The target is a bacterial glyoxalase/fosfomycin resistance/dioxygenase domain-containing protein.

Target sequence: MKNLNTVEIKSFVPAKDFECSKRFYQLIGFEMASEFEGIAYFKSGTCSFVLQDFYEPAHSNNFMMHLLVEDAQSWYEHVQKLNLTEEFGSKVTELVEQPWGMIEFCVIDPSGVLWRIAQNK

Starting minibinder: GREANRRFYDKVLRALAEIHEEEGDIFSNKFRYLRETLEYQKKKGEKPTLEDAVEQFRDLFGVQSEEAADDFERRLQ

Computed backbone of the complex, before any changes:
Amino acid sequence: MKNLNTVEIKSFVPAKDFECSKRFYQLIGFEMASEFEGIAYFKSGTCSFVLQDFYEPAHSNNFMMHLLVEDAQSWYEHVQKLNLTEEFGSKVTELVEQPWGMIEFCVIDPSGVLWRIAQNK
Amino acid sequence: GREANRRFYDKVLRALAEIHEEEGDIFSNKFRYLRETLEYQKKKGEKPTLEDAVEQFRDLFGVQSEEAADDFERRLQ
């Protein structure tokens, strides 16, 4: 019997300024579980990603993450309170209904990475 | 009314497409996301404003494209 069970899949999220991005994601609410040689493992419940100390402008500005949450309104209010624009140059879009059956908003991280934070409608 | 709102969205979508072509590939996923968002707002019959359209652009592109955001606003005026 082959064992093809999976444990986890992770994206490698780029960082223009690795230290700045680490602080950004901790403020957003991810736990930095470990770090080693320009790689930082971030998690929130069963969701995770890897932050990497690697940056190319077109790669980072086109990098997209989708975070499905239980309550998008609560996440929106949380992120709005963080005042991310002044400290990180990041932006938060309005929470809106989208044609793919979700209510979502976006957060742009300090490296230009697009995070779509969404709830099923 | 509804025809005027539709015409305004068409103007917004045209301006967005023109800037996307000028900017090339560096922000393609953000242009695509904004286009789809605006097309859905138009389909739902939402009432647009200049301020809302420009804000959506600035929020999605951040400080990385302040010149493009200013250009977008100028095209809509």

All structures and binding changes here are computational predictions rather than measurements.

The first step is Arg32→Leu, and predicted affinity falls relative to the starting design. Neither side chain, on the binder's second helix, holds a steady target contact, so the cost is probably indirect. Binder Val63 gains some packing, but Ile26 leaves target Pro57 and Lys30 loses its hydrogen bond to target Asn61.

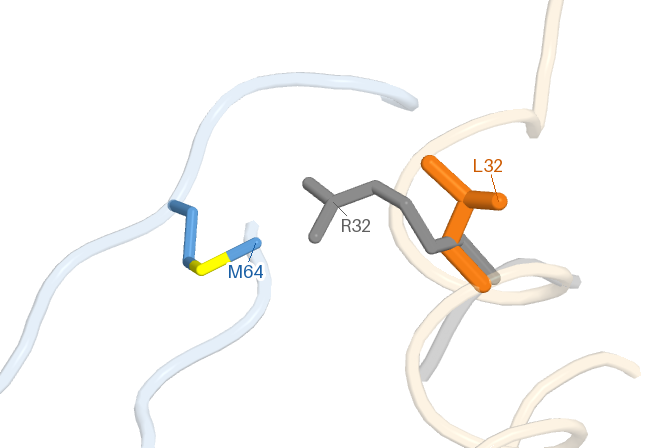
Arg32→Leu near target Met64, with the old side chain gray, the new one orange and the target residue blue. Only one of the repeated predictions is pictured each time, with dashes for its possible hydrogen bonds; the discussion ignores those that don't recur across predictions.

The effect of Val63→Leu on modelled binding is neutral, so the starting design remains the incumbent. On the third helix, valine only grazes target Gly89. The longer leucine also brushes target Lys91, but settles against neither.

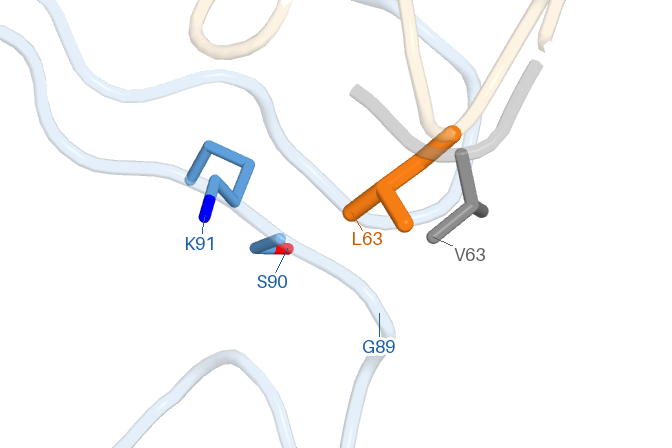
Val63→Leu beside target Gly89, Ser90 and Lys91.

For Asp59→Trp, the binding prediction is a large loss. The aspartate, also on the third helix, lies against target Val92 and Thr93, whereas the tryptophan variant cannot be placed reliably on the target. The indole may simply be too big for the space.

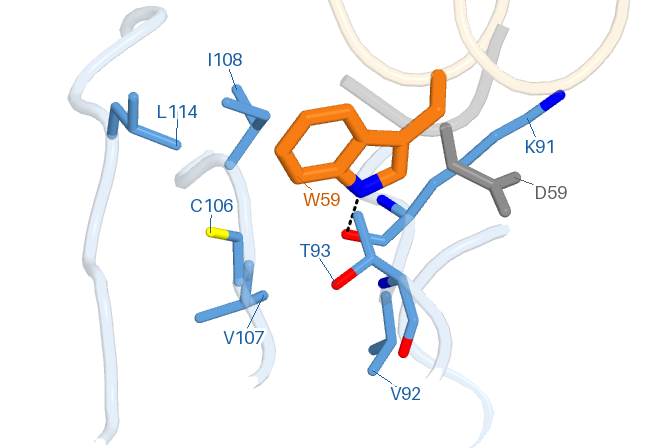
Asp59→Trp with target Val92, Thr93, Cys106 and Ile108.

Tyr40→Lys alters the second helix, and the binder's predicted grip loosens sharply. The tyrosine rests on target Glu97, Gln98 and Pro99, and with lysine no trustworthy binding mode emerges. A positive charge near a glutamate apparently cannot replace the ring's broad packing surface.

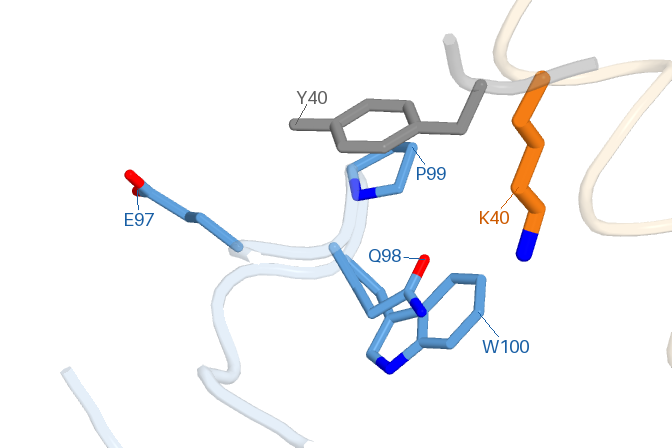
Tyr40→Lys with target Glu97, Gln98, Pro99 and Trp100.

For the Phe27→Tyr variant, computed affinity stays level with the incumbent's, and phenylalanine is retained. Either ring at this loop position leans on target Asn61, and the added hydroxyl finds no new partner.

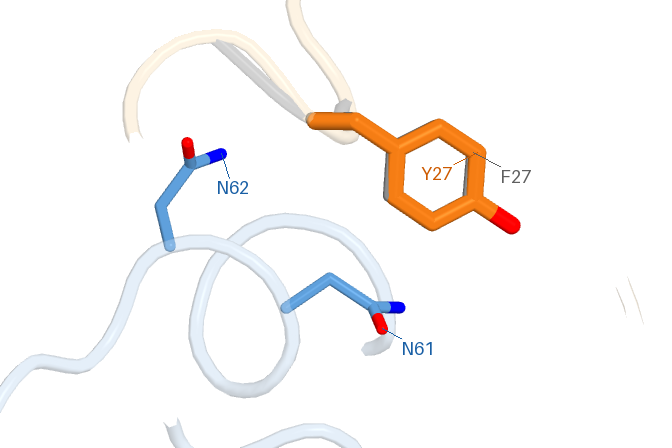
Phe27→Tyr beside target Asn61 and Asn62.

The effect of Asp59→Phe on predicted binding is severely detrimental. The aspartate's fit against target Val92 and Thr93 again gives way to a complex too uncertain to interpret, strengthening the suspicion that an aromatic ring does not fit here.

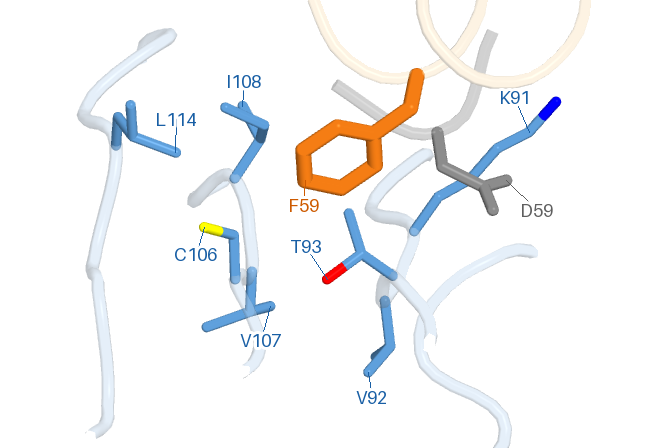
Asp59→Phe with target Val92, Thr93, Cys106 and Ile108.

The computed verdict on Gly62→Trp is a loss of binding. The third-helix glycine hardly reaches target Lys91, while tryptophan covers it along with Thr85 and Gly89. However, binder Leu60 comes off target Cys106, and binder Lys30 loses its bond to target Asn61. The new packing seems to come at the expense of the existing fit.

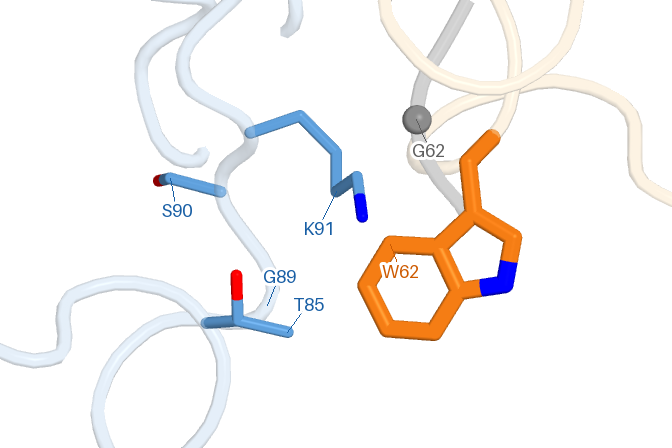
Gly62→Trp with target Thr85, Gly89, Ser90 and Lys91.

Ile26→Leu changes the binder's loop and leaves its expected grip about as it was, so the incumbent stands. Both isomers sit against target Pro57 and Ala58 and keep a main-chain hydrogen bond to target Asn62. The bond from binder Lys30 to target Asn61 disappears here too, so its loss alone is unlikely to explain the earlier setbacks.

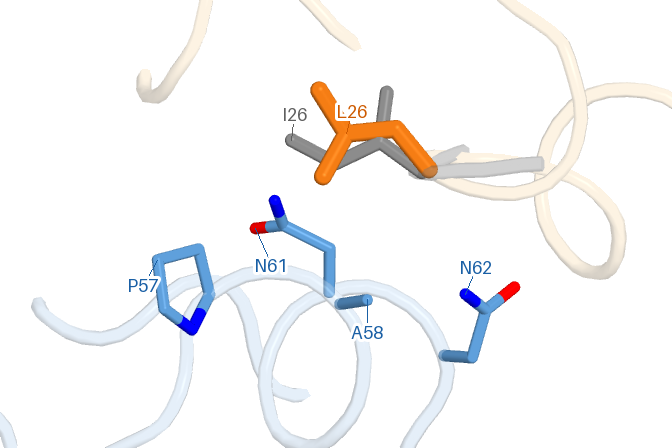
Ile26→Leu with target Pro57, Ala58, Asn61 and Asn62.

With Asp59→Val, predicted affinity falls. Valine keeps the contacts with target Val92 and Thr93 and adds Lys91, and binder Glu55 no longer sits close to the like-charged target Glu94. Yet binder Leu60 again parts from target Cys106, which may outweigh those gains. Valine costs less than the aromatics, consistent with a size limit, though aspartate's polarity or shape may also matter.

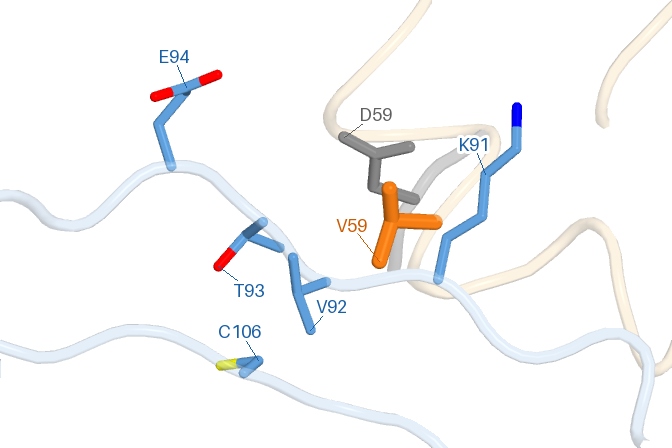
Asp59→Val with target Lys91, Val92, Thr93, Glu94 and Cys106.

The modelled effect of Lys30→Met on binding is neutral, and the mutation is not kept. This second-helix lysine hydrogen-bonds to target Asn61 and the backbone of Gly112, whereas methionine lies against target Ile108. The binder shifts, giving up loop contacts with target Pro57, Ala58 and Asn62 while its Ser28 and Asn29 find the target backbone at Ser60 and Asn61. The exchanges appear to cancel.

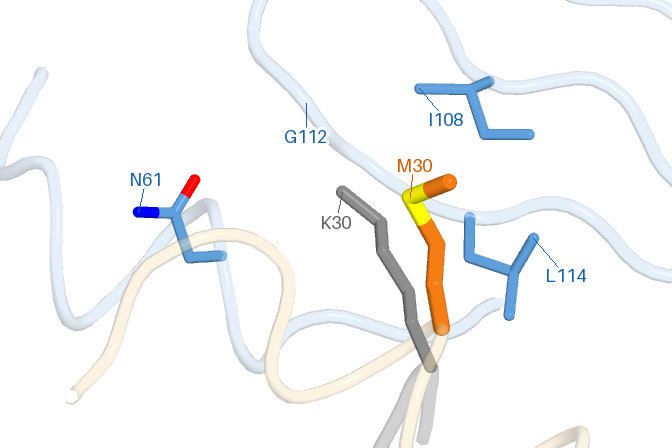
Lys30→Met with target Asn61, Ile108, Gly112 and Leu114.

For Ile26→Asn, the binding prediction is a gain, and this variant becomes the incumbent. The loop residue gives up its contacts with target Pro57, Ala58 and Asn62 for a hydrogen bond to target Asn61. The binder's main chain now bonds to target Asn62 through Phe27 and no longer through Asn29, and binder Val63 settles onto target Ser90 and Lys91. An amide plausibly suits this asparagine pair, offering a bond that neither isoleucine nor leucine can make.

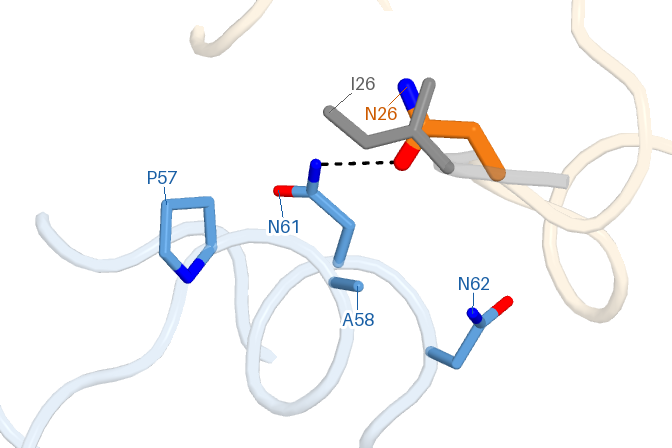
Ile26→Asn with target Pro57, Ala58, Asn61 and Asn62.

On that background, Gln64→Tyr alters the third helix, and the predicted grip loosens. Glutamine hydrogen-bonds to target Asn61 and touches Gly112. Tyrosine instead bonds to the target backbone at Asp109 and Gly112 and lies over Ser111 and Gly112. Target Asn61 also loses its bond from binder Asn26, and binder Val63 leaves target Ile108, losses that the new contacts apparently cannot repay.

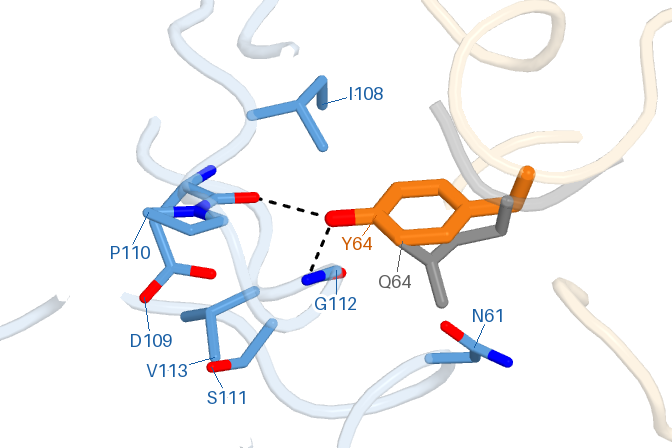
Gln64→Tyr with target Asn61, Asp109, Ser111 and Gly112.

For the Val63→Ala variant, computed affinity drops below the incumbent's. Valine by now nestles among target Ser90, Lys91 and Ile108, and alanine seems too short to hold any of them. The changes extend to the binder's loop, where Asn26 and Phe27 lose their bonds to target Asn61 and Asn62.

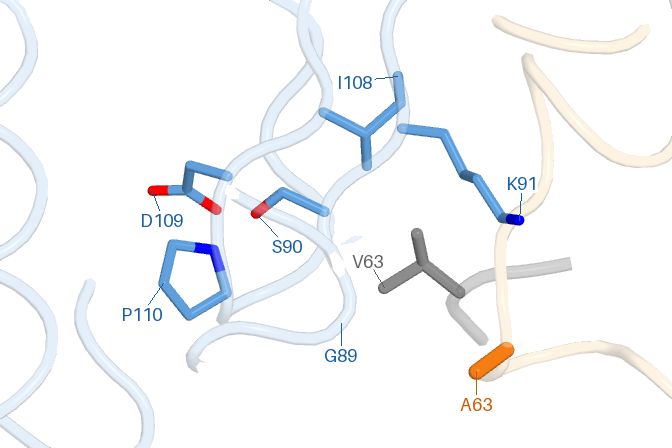
Val63→Ala with target Ser90, Lys91 and Ile108.

The effect of Gly62→Ser on predicted binding is favorable, and it joins Asn26 in the incumbent. Glycine has no steady target contact, serine only skims target Lys91, and binder Lys30 loses a bond to the backbone of target Asn61, so the contacts do not explain the gain. Replacing a flexible glycine may steady the helix without tryptophan's bulk.

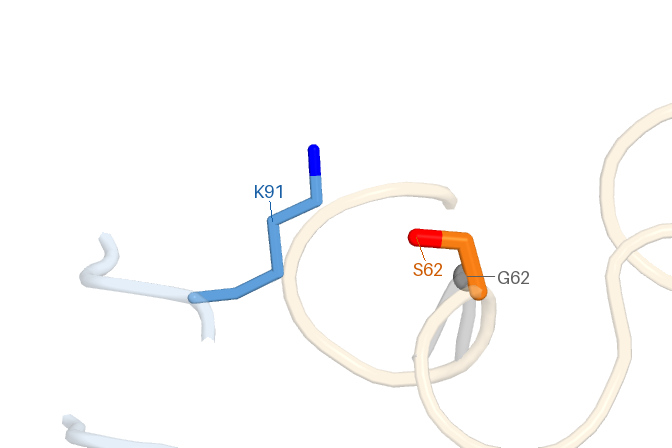
Gly62→Ser beside target Lys91.

The computed verdict on Gln64→Asn is a gain in binding, and this step too is carried forward. In the Ser62 design, glutamine bonds to target Tyr55, Asn61 and the backbone of Ser111. Asparagine keeps only the Asn61 bond among these and adds one to the backbone of target Gly112, which binder Val63 now also touches. The shorter amide may let the helix sit more snugly against this target loop.

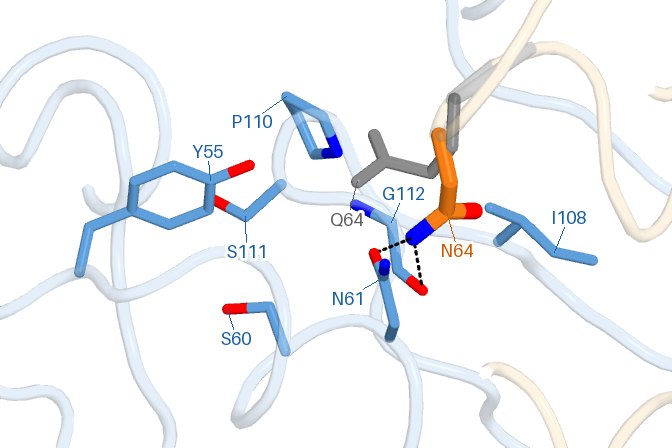
Gln64→Asn with target Tyr55, Asn61, Ser111 and Gly112.

Phe27→Arg changes the binder's loop, and the modelled grip loosens greatly. Arginine still lies against target Asn61 but loses phenylalanine's main-chain bond to target Asn62. Binder Asn26, Leu60 and Val63 lose their respective holds on target Asn61, Cys106 and Gly112. New hydrogen bonds, including one from binder Asn64 to target Lys16, do not compensate. Since tyrosine was tolerated earlier, an aromatic ring probably helps position this loop.

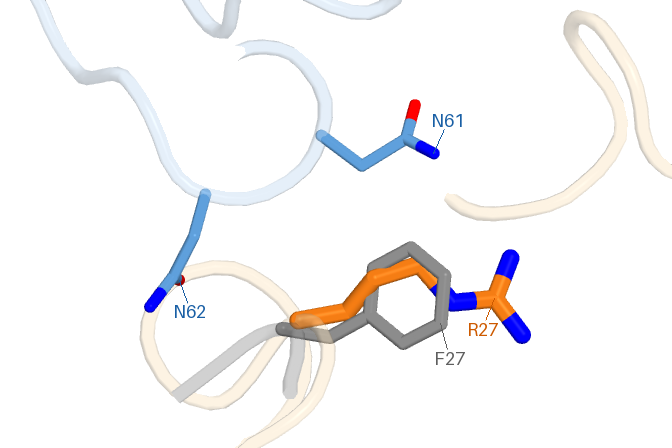
Phe27→Arg beside target Asn61 and Asn62.

The best design overall carries Ile26→Asn/Gly62→Ser/Gln64→Asn. It is predicted to bind far better than the starting design, and its interface is modelled with confidence.

Final sequence: GREANRRFYDKVLRALAEIHEEEGDNFSNKFRYLRETLEYQKKKGEKPTLEDAVEQFRDLFSVNSEEAADDFERRLQ

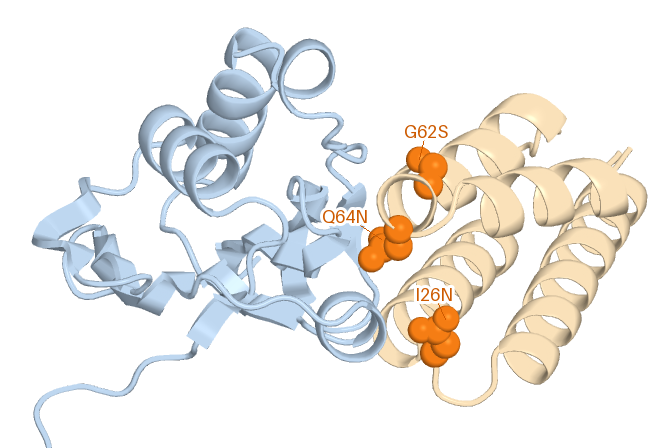
The final complex, with the target pale blue, the binder pale orange and the side chains from Ile26→Asn/Gly62→Ser/Gln64→Asn as orange spheres.

The predictions favor a binder that meets target Asn61 and Asn62 with compact polar groups. Asparagines at binder positions 26 and 64 bond to the former, and the main chain of binder Asp25, Phe27 and Ser28 to the latter. Position 27 does best with an aromatic ring, while position 30 accepts lysine or, in the starting design, methionine.

On the binder's second helix, Tyr40 supplies a ring to cover target Glu97 through Pro99. Binder Tyr33 bonds to target Gln98 and Glu104 amid Trp100, Cys106 and Arg116, and binder Thr37 also bonds to target Gln98, though neither position was varied. On the third helix, the predictions favor aspartate at 59, Leu60 against target Cys106, a small serine at 62, and a hydrophobic side chain of about valine's size at 63.

They disfavor aromatics or valine at binder position 59, large rings at 62 and 64, long positive side chains in place of the rings at 27 and 40, alanine at 63 and leucine at 32. Extra local contact is a poor guide to predicted affinity when established contacts elsewhere come apart.